The target is the FMN-binding split barrel domain-containing general stress protein of Actinomycetes.

Target sequence: MDKHTTPAEHAANLDDLIKGQRFVMFTTRDADGALTSRPMTIAEREESVFRFITQGDNDVSTQSDGQQVNLSLMDGSAYVSMSGTGRVERDTAKKRELWNRIQEAYAGDAEDPANVILEVNVNTAEYWDGGSQVATLIGLAKAAVTGERPDQGEHGTVQL

Starting antibody Fv, numbered sequentially along each chain: VH: QVQLVQSGAEVKKPGASVKVSCKASGYVSTLNLVNWMRQAPGQGLEWMGWIVAKDNSTTYADKFQGRVTFTLDTSISTAYMELSRLRSDDTAVYYCARPGVEGGLVLQYWGQGTLVTVSS VL: DVVMTQSPLSLPVTLGQPASISCRSSQSLLGKQGFNFLHWYLQKPGQSPQLLIYLASNRASGVPDRFSGSGSGTDFTLKISRVEAEDVGVYYCMQVFELPYTFGQGTKLEIK

Predicted complex (target, then binder):
């Protein structure tokens, strides 16, 4: 019996590669147009939304707000690339909520206006396992692949 | 700016206990993960363990297990390290430190250190 | 426990000249994401340690670019391209790969 990986299985494989990861390489575009990257600690992941705690006046925050960004990570021989839009959240109540949910000790205070939540809403992800591209997933905000695909031809993009 | 301010120097006799405090000030009102290190005179740094503010769970390096206790009073943003049954080789500067805002990998904020001298 | 071994333990350097400090771990510090869980700290005379380099090669905020870190697995190097008077102090590597966290013995950098 010949088995093919379904869109739901690709989303689950991607989720397995991401869950439990502590870091991403976070890529932004600076004022000169150059792409720069630095490691960032993942404070929380909720479906396609990645949250980071950082300071609002640093390069990663200022270069991410309302801008396209990329998050990448490696796990053994697997690689993940995620494209999305950054947003800086400054609301104290939302900061308190995040601080209450996280298990890791993060320095700083939800009340400190210098501390912000940097959210990345991932809309496209690609992953490679064993050095070969395995899937491209679009619309990760829905989290679950419904099992329905717009087109199931030989090569296709799954809309999430 | 985040500051960690420790209690002052102490002179103790062998067999006594010492309790060192570490108070966070500035916009830092929550002690999330407080690490304790020590440095004997002319020696390197030694990690003693940590306390997690959210649940008061502690991890002690084996060398100190049974002699050290970490506690928190979050109402005053203060961490405490108590070391009992002091010996002369416990003479050291004791440091508290905690991670930067980006997470628990990096000890960005350090207290000024507290000299504890144990002598007969 | 992971043993961290620094060399040299004493490093006299002429002002303006380069300096290099080695740190070797008893086991690999390379995580499966490809990050090395090693940090470098500088303790200036009479001061608390301050972060220089995190995850082997990333400069902390405010650290001059004459400082660089390199290496992977078990062998790591901190370099100072041109030593300045303010660089005097003791340099420590620290592994955060597994508990208990451990430091190298320190390298005392002095201007000759």
């Amino acid at each position: 019996m010949d088995k093919h990986t379904t869109p739901a299985e690709h989303a689950a494989n991607l989720d397995d590669l991401i869950k439990g990861q502590r870091f991403v390489m976070f890529t932004t575009r600076d004022a000169d147009g150059a792409l720069t990257s630095r490691p960032m600690t993942i404070a929380e992941r909720e479906e396609s939304v990645f949250r980071f705690i950082t300071q609002g006046d640093n390069d990663v925050s200022t270069q991410s707000d309302g801008q396209q960004v990329n998050l990448s990570l490696m796990d053994g021989s697997a690689y993940v690339s995620m494209s999305g839009t950054g947003r800086v959240e400054r609301d104290t109540a939302k900061k308190r909520e995040l601080w209450n949910r996280i298990q890791e000790a993060y320095a700083g205070d939800a009340e400190d206006p210098a501390n912000v939540i940097l959210e990345v809403n991932v809309n496209t992800a690609e992953y490679w396992d064993g050095g070969s591209q395995v899937a491209t997933l679009i619309g990760l905000a829905k989290a679950a692949v419904t099992g329905e695909r717009p087109d199931q031809g030989e090569h296709g993009t799954v809309q999430l | 700016q985040v500051q960690l301010v420790q209690s002052g120097a102490e002179v103790k006799k062998p067999g006594a206990s010492v309790k060192v405090s570490c108070k966070a000030s500035g916009y830092v009102s929550t002690l999330n993960l407080v690490n304790w290190m020590r440095q004997a005179p002319g020696q390197g740094l030694e990690w003693m363990g940590w306390i997690v503010a959210k649940d008061n769970s502690t991890t002690y390096a084996d060398k100190f297990q049974g002699r050290v206790t970490f506690t928190l009073d979050t109402s005053i943003s203060t961490a405490y390290m108590e070391l009992s049954r002091l010996r002369s080789d416990d003479t050291a500067v004791y440091y508290c430190a905690r991670p930067g805002v980006e997470g628990g990998l990096v000890l960005q904020y350090w207290g000024q250190g507290t000299l504890v001298t144990v002598s007969s | 426990d992971v043993v961290m071994t620094q060399s040299p333990l004493s490093l006299p350097v002429t002002l303006g000249q380069p300096a290099s400090i080695s740190c070797r771990s008893s086991q690999s510090l390379l995580g499966k994401q490809g990050f090395n869980f090693l940090h470098w700290y500088l303790q200036k005379p009479g001061q608390s340690p301050q972060l220089l380099i995190y995850l082997a090669s990333n400069r902390a905020s405010g650290v001059p670019d004459r400082f660089s870190g390199s290496g992977s697995g078990t062998d790591f190097t901190l370099k100072i391209s041109r030593v300045e008077a303010e660089d005097v102090g003791v340099y420590y590597c620290m592994q955060v790969f597994e508990l208990p966290y451990t430091f190298g013995q320190g390298t005392k950098l002095e201007i000759k």

All structures and binding outcomes here are computed predictions, not measurements.

Round 1: if VH Glu102 is swapped to Ile, binding is likely to be poorer. This CDR-H3 glutamate rests against target Thr54 and hydrogen-bonds to it, while its backbone bonds to target Thr41. The variant cannot be placed reliably, but isoleucine has no polar side-chain group, so the Thr54 bond is a plausible loss.

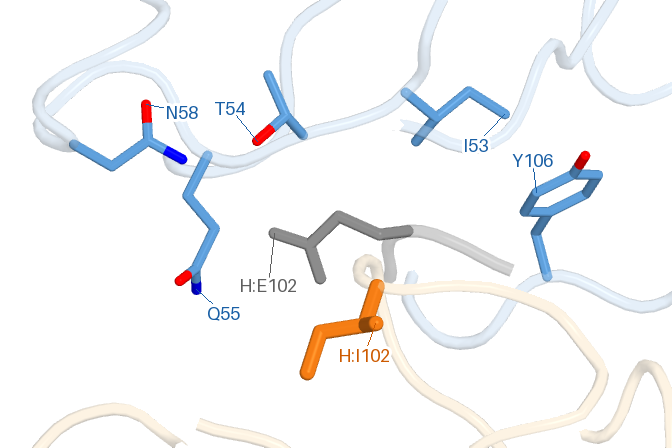
VH Glu102 to Ile, laid onto the earlier pose, with the old side chain gray, the new one orange and target residues, including Thr54 and Asn58, blue. Dashes in these pictures mark polar contacts in a single prediction; the description keeps to bonds found in a majority of the models.

Round 2: grafting VL Phe35 to Tyr and VL Phe37 to Tyr onto the running best is predicted to loosen its grip. Both CDR-L1 phenylalanines touch target Phe23, and VL Phe35 also meets target Met25 and Pro39. Hydroxyls may suit this nonpolar patch poorly, though the new pose is uncertain and neither swap is tested alone.

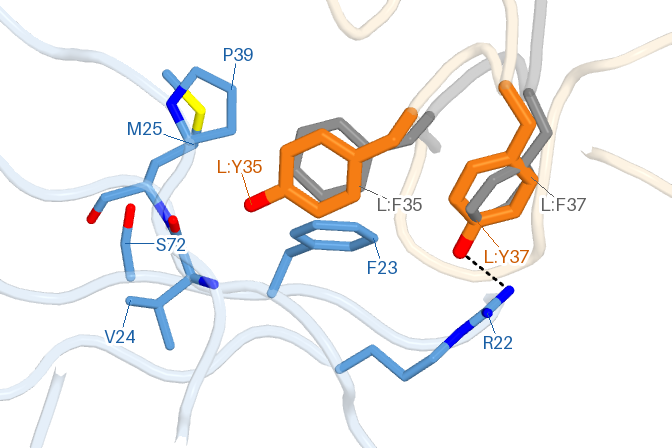
VL Phe35 to Tyr and Phe37 to Tyr, with target Phe23, Met25 and Pro39.

Round 3, VH Arg98 to Gly, weakens predicted affinity. The arginine, at the base of CDR-H3, lies against target Ala107. Glycine removes that side chain and may make the loop more flexible, although no dependable pose confirms this.

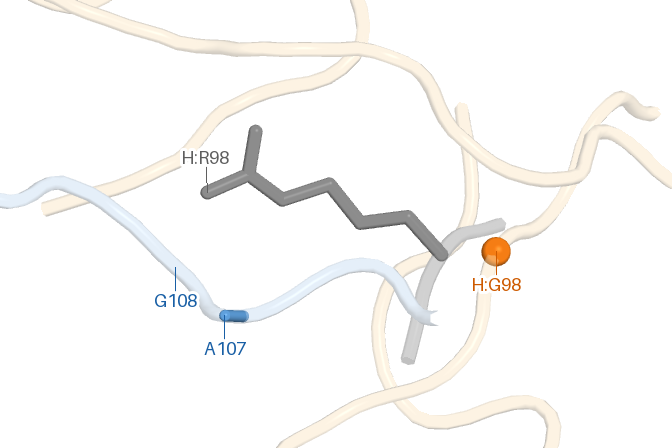
VH Arg98 to Gly, beside target Ala107 and Gly108.

Round 4: with VH Arg98 to His, modelled affinity falls. Whether histidine keeps the contact with target Ala107 is unresolved. Since a ring fails as glycine does, arginine's reach or charge may matter more than simply filling the position.

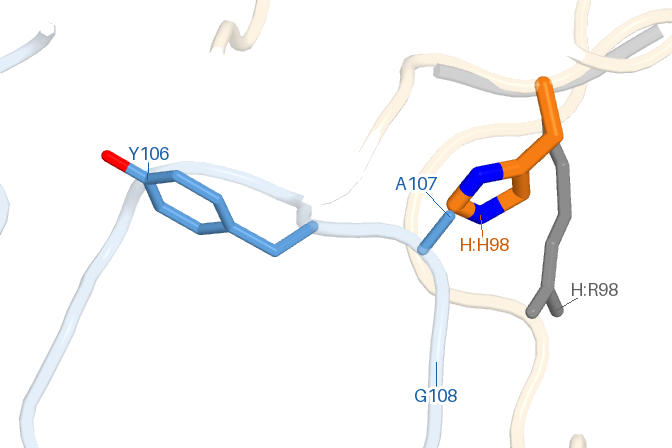
VH Arg98 to His, near target Tyr106, Ala107 and Gly108.

Round 5: if VL Phe35 is changed to Asn, poorer binding is expected. The variant has no trustworthy pose, but a small polar amide probably cannot replace an aromatic ring against target Phe23, Met25 and Pro39.

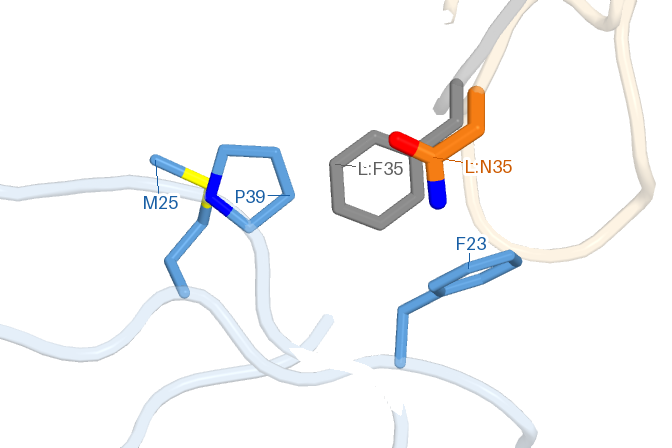
VL Phe35 to Asn, laid onto the earlier pose, with target Phe23, Met25 and Pro39.

Round 6: adding VH Asn32 to Ile and VH Leu105 to Trp loosens the predicted grip. In CDR-H1, the asparagine touches target Ala105 and Tyr106 and bonds to the latter's backbone; the leucine has no consistent target contact. With the new pose unsettled, either a missing hydrogen bond or tryptophan's bulk could be responsible.

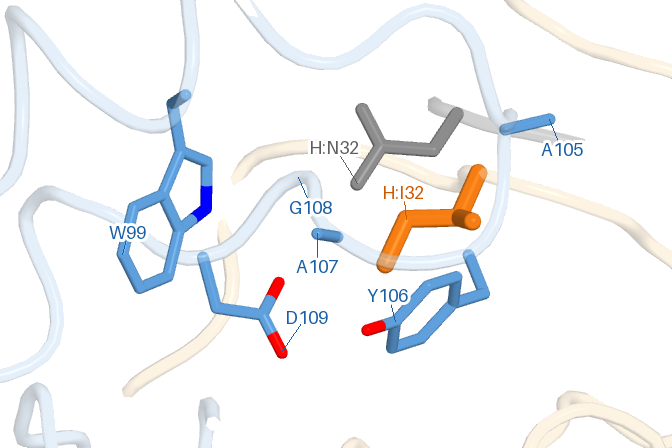
VH Asn32 to Ile, among target residues including Ala105 and Tyr106.

Round 7 pairs VH Arg98 to Tyr with VL Gln33 to Ile, and weakens computed affinity. The arginine meets target Ala107, while the glutamine hydrogen-bonds to target Gln21 and the backbone of target Arg22 and Phe23. Isoleucine's side chain cannot make such bonds, but the new contacts are uncertain and either swap could cause the decline.

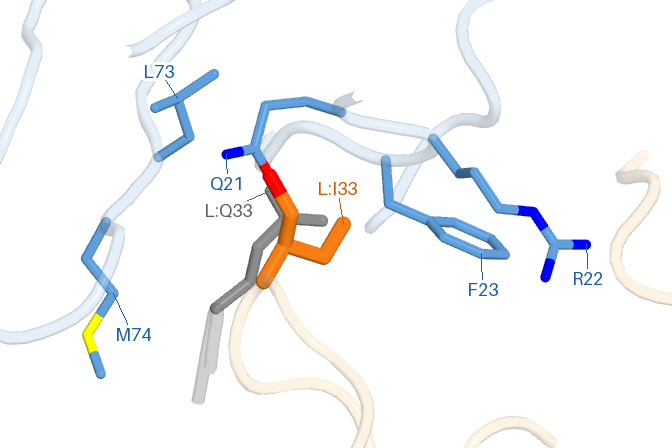
VL Gln33 to Ile, with target Gln21, Arg22 and Phe23.

Round 8: with VH Gly100 to Met, predicted affinity rises. Glycine shares a backbone hydrogen bond with target Ala107, whereas methionine makes no lasting target contact. VH Lys54 also loses its bond to the backbone of target Asn100. The contacts do not explain the gain. This variant replaces the starting design as the running best.

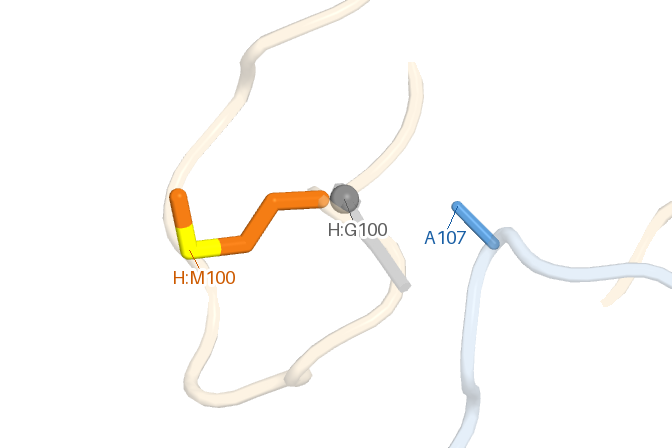
VH Gly100 to Met, beside target Ala107.

Round 9: if VH Val28 to Arg and VH Gly103 to Tyr are made together, binding is likely to be poorer. Arginine grazes target Asp109 and Asp112, where valine has no regular contact. Glycine only brushes target Thr41 and Tyr106; tyrosine presses against target Phe23, Pro39, Met40 and Thr41 and bonds to the backbone of the middle two. The added contacts leave the decline unexplained.

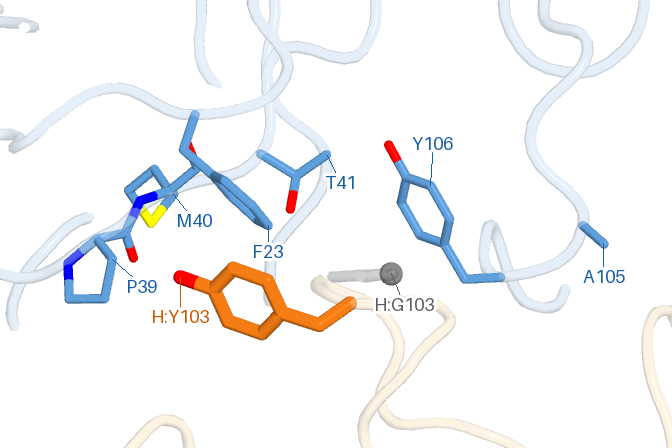
VH Gly103 to Tyr, with target Phe23, Pro39, Met40 and Thr41.

Round 10: grafting VH Lys54 to Leu and VH Val101 to Lys onto the running best greatly loosens its modelled grip. The original lysine bonds to the backbone of target Ile102, and the valine sits against target Gly108 and Asn115. No reliable pose emerges; losing that bond, burying a new charge, or both may be costly.

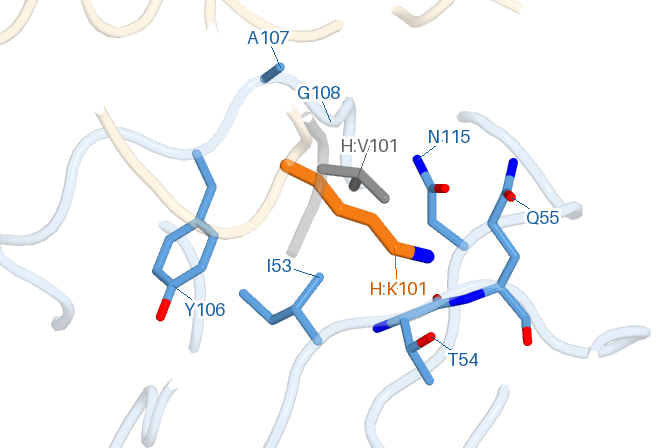
VH Val101 to Lys, laid onto the earlier pose, near target Thr54, Gly108 and Asn115.

Round 11, VH Tyr27 to His with VH Gly103 to Ile, greatly improves predicted affinity. Tyrosine leans on target Asp112 and Pro113, while histidine only skims Asp112. Isoleucine replaces glycine's glancing contacts with packing against target Pro39, and VH Val101 gains contact with target Ile53. A better nonpolar fit of CDR-H3 is plausible, but neither swap is isolated. Both carry forward.

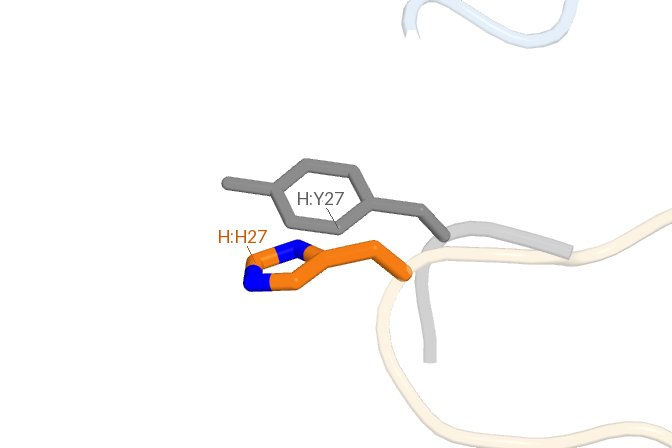
VH Tyr27 to His, with the old binder laid onto the new pose and no target residue near enough to draw.

Round 12: with VL Lys32 to His and VL Phe35 to Trp, computed affinity falls. Lysine's salt bridge to target Asp75 and backbone bond with target Gly76 give way to a hydrogen bond to Asp75. Tryptophan keeps phenylalanine's partners, and VH Ile103 gains contact with target Phe23. The lost charge pairing may matter, though the larger ring could also fit less well.

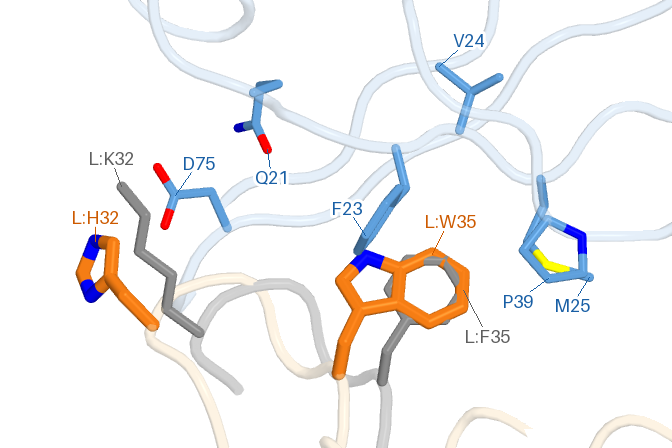
VL Lys32 to His and Phe35 to Trp, with target Phe23, Met25, Pro39 and Asp75.

Round 13: if VH Ile103 to Gln and VL Gln33 to Val are combined, binding is expected to be far poorer. The variant's placement is unclear. The pair puts a polar group where isoleucine meets target Pro39 and removes the amide that bonds to target Gln21, Arg22 and Phe23, so either site may be mismatched.

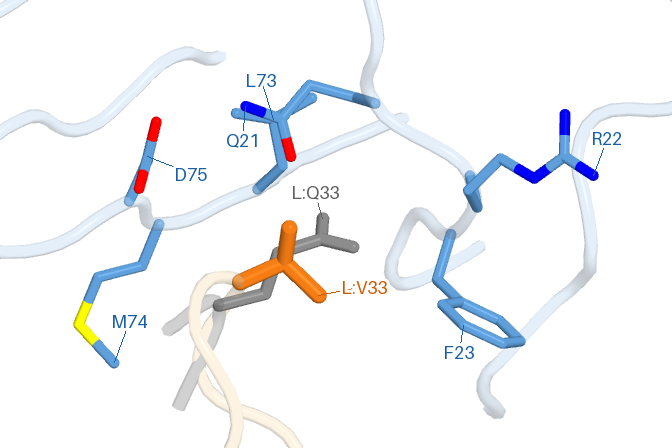
VL Gln33 to Val, near target Gln21, Arg22 and Phe23.

Round 14: adding VL Gly31 to Asp and VL Gly34 to Arg improves the predicted grip. Position 31 goes from no consistent contact to grazing target Phe23. Arginine lies against target Met74, which glycine only brushes, while VL Gln33 loses its bond to target Gln21. The extra packing may help, but credit stays with the pair, and both join the running best.

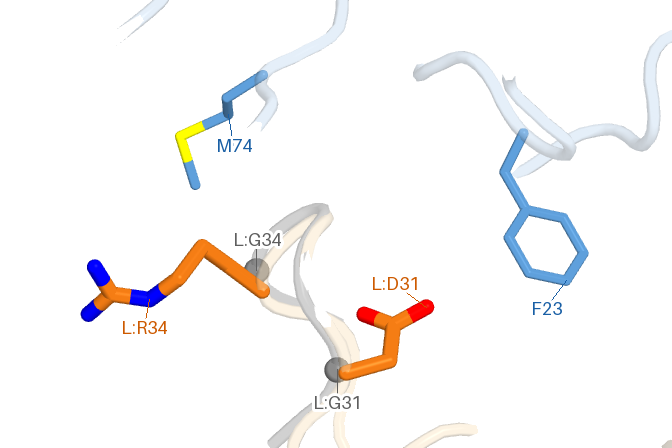
VL Gly31 to Asp and Gly34 to Arg, with target Phe23 and Met74.

Round 15, VH Leu105 to Gly with VL Arg34 to Gly, weakens modelled affinity. Leucine's light touch on target Arg22 and Phe23 disappears, and the packing against target Met74 fades, although VL Gln33 regains its bond to target Gln21. This fits a useful role for the arginine without separating it from the leucine.

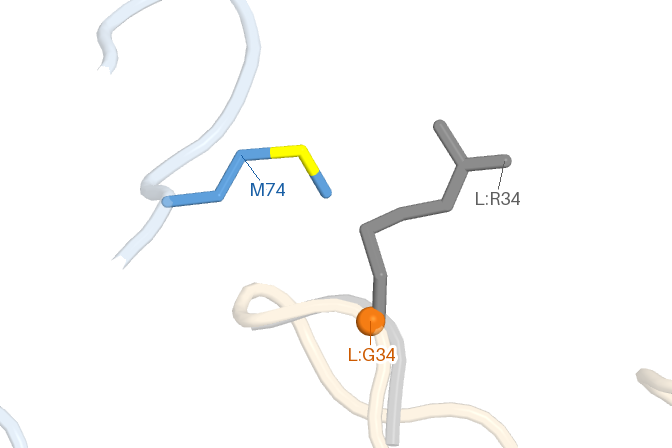
VL Arg34 to Gly, beside target Met74.

Round 16: with VH Glu102 to Tyr, predicted affinity falls sharply. Tyrosine preserves the packing against target Met40 and Thr54 and the backbone bonds to target Thr41, but loses glutamate's hydrogen bonds to target Thr54 and Asn58. The restored bond from VL Gln33 to target Gln21 does not compensate. Together with the isoleucine variant, this suggests that the carboxylate itself matters.

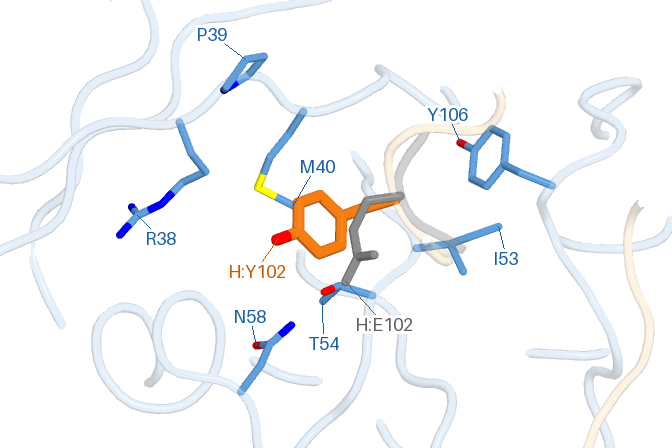
VH Glu102 to Tyr, with target Met40, Thr54 and Asn58.

The overall best comes from round 14 and is predicted to bind far better than the start. It carries VH Tyr27 to His, Gly100 to Met and Gly103 to Ile, plus VL Gly31 to Asp and Gly34 to Arg.

Final sequence: VH: QVQLVQSGAEVKKPGASVKVSCKASGHVSTLNLVNWMRQAPGQGLEWMGWIVAKDNSTTYADKFQGRVTFTLDTSISTAYMELSRLRSDDTAVYYCARPMVEIGLVLQYWGQGTLVTVSS VL: DVVMTQSPLSLPVTLGQPASISCRSSQSLLDKQRFNFLHWYLQKPGQSPQLLIYLASNRASGVPDRFSGSGSGTDFTLKISRVEAEDVGVYYCMQVFELPYTFGQGTKLEIK

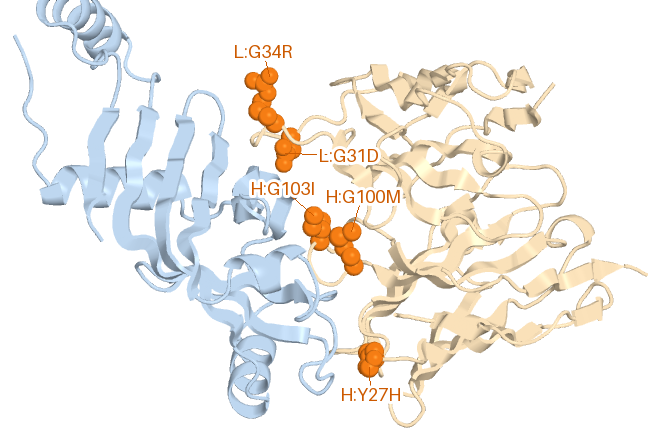
The final complex, with the target pale blue, the binder pale orange and side chains that differ from the start as orange spheres.

For this target, the predictions favor a CDR-H3 with glutamate at VH 102, bonding to target Thr41, Thr54 and Asn58, between two branched nonpolar residues. VH Val101 meets target Ile53, Thr54 and Ala107, and VH Ile103 meets target Pro39. They also favor methionine over glycine at VH 100, for unclear reasons. In CDR-H2, VH Lys54 reaches the backbone of target Trp99 and Ile102.

In VL, the favored arrangement places Phe35 and Phe37 on the nonpolar patch around target Phe23. Beside them, VL Gln33 bonds to the target backbone, VL Lys32 meets target Asp75, and VL Arg34 lies against target Met74. Much of that support comes from paired swaps.

The clearest things to avoid, judging by predictions for single swaps, are trading VH Glu102 for a nonpolar or aromatic residue, making VL Phe35 small and polar, and shortening VH Arg98, at least in the starting design. Extra contacts alone do not ensure better predicted binding.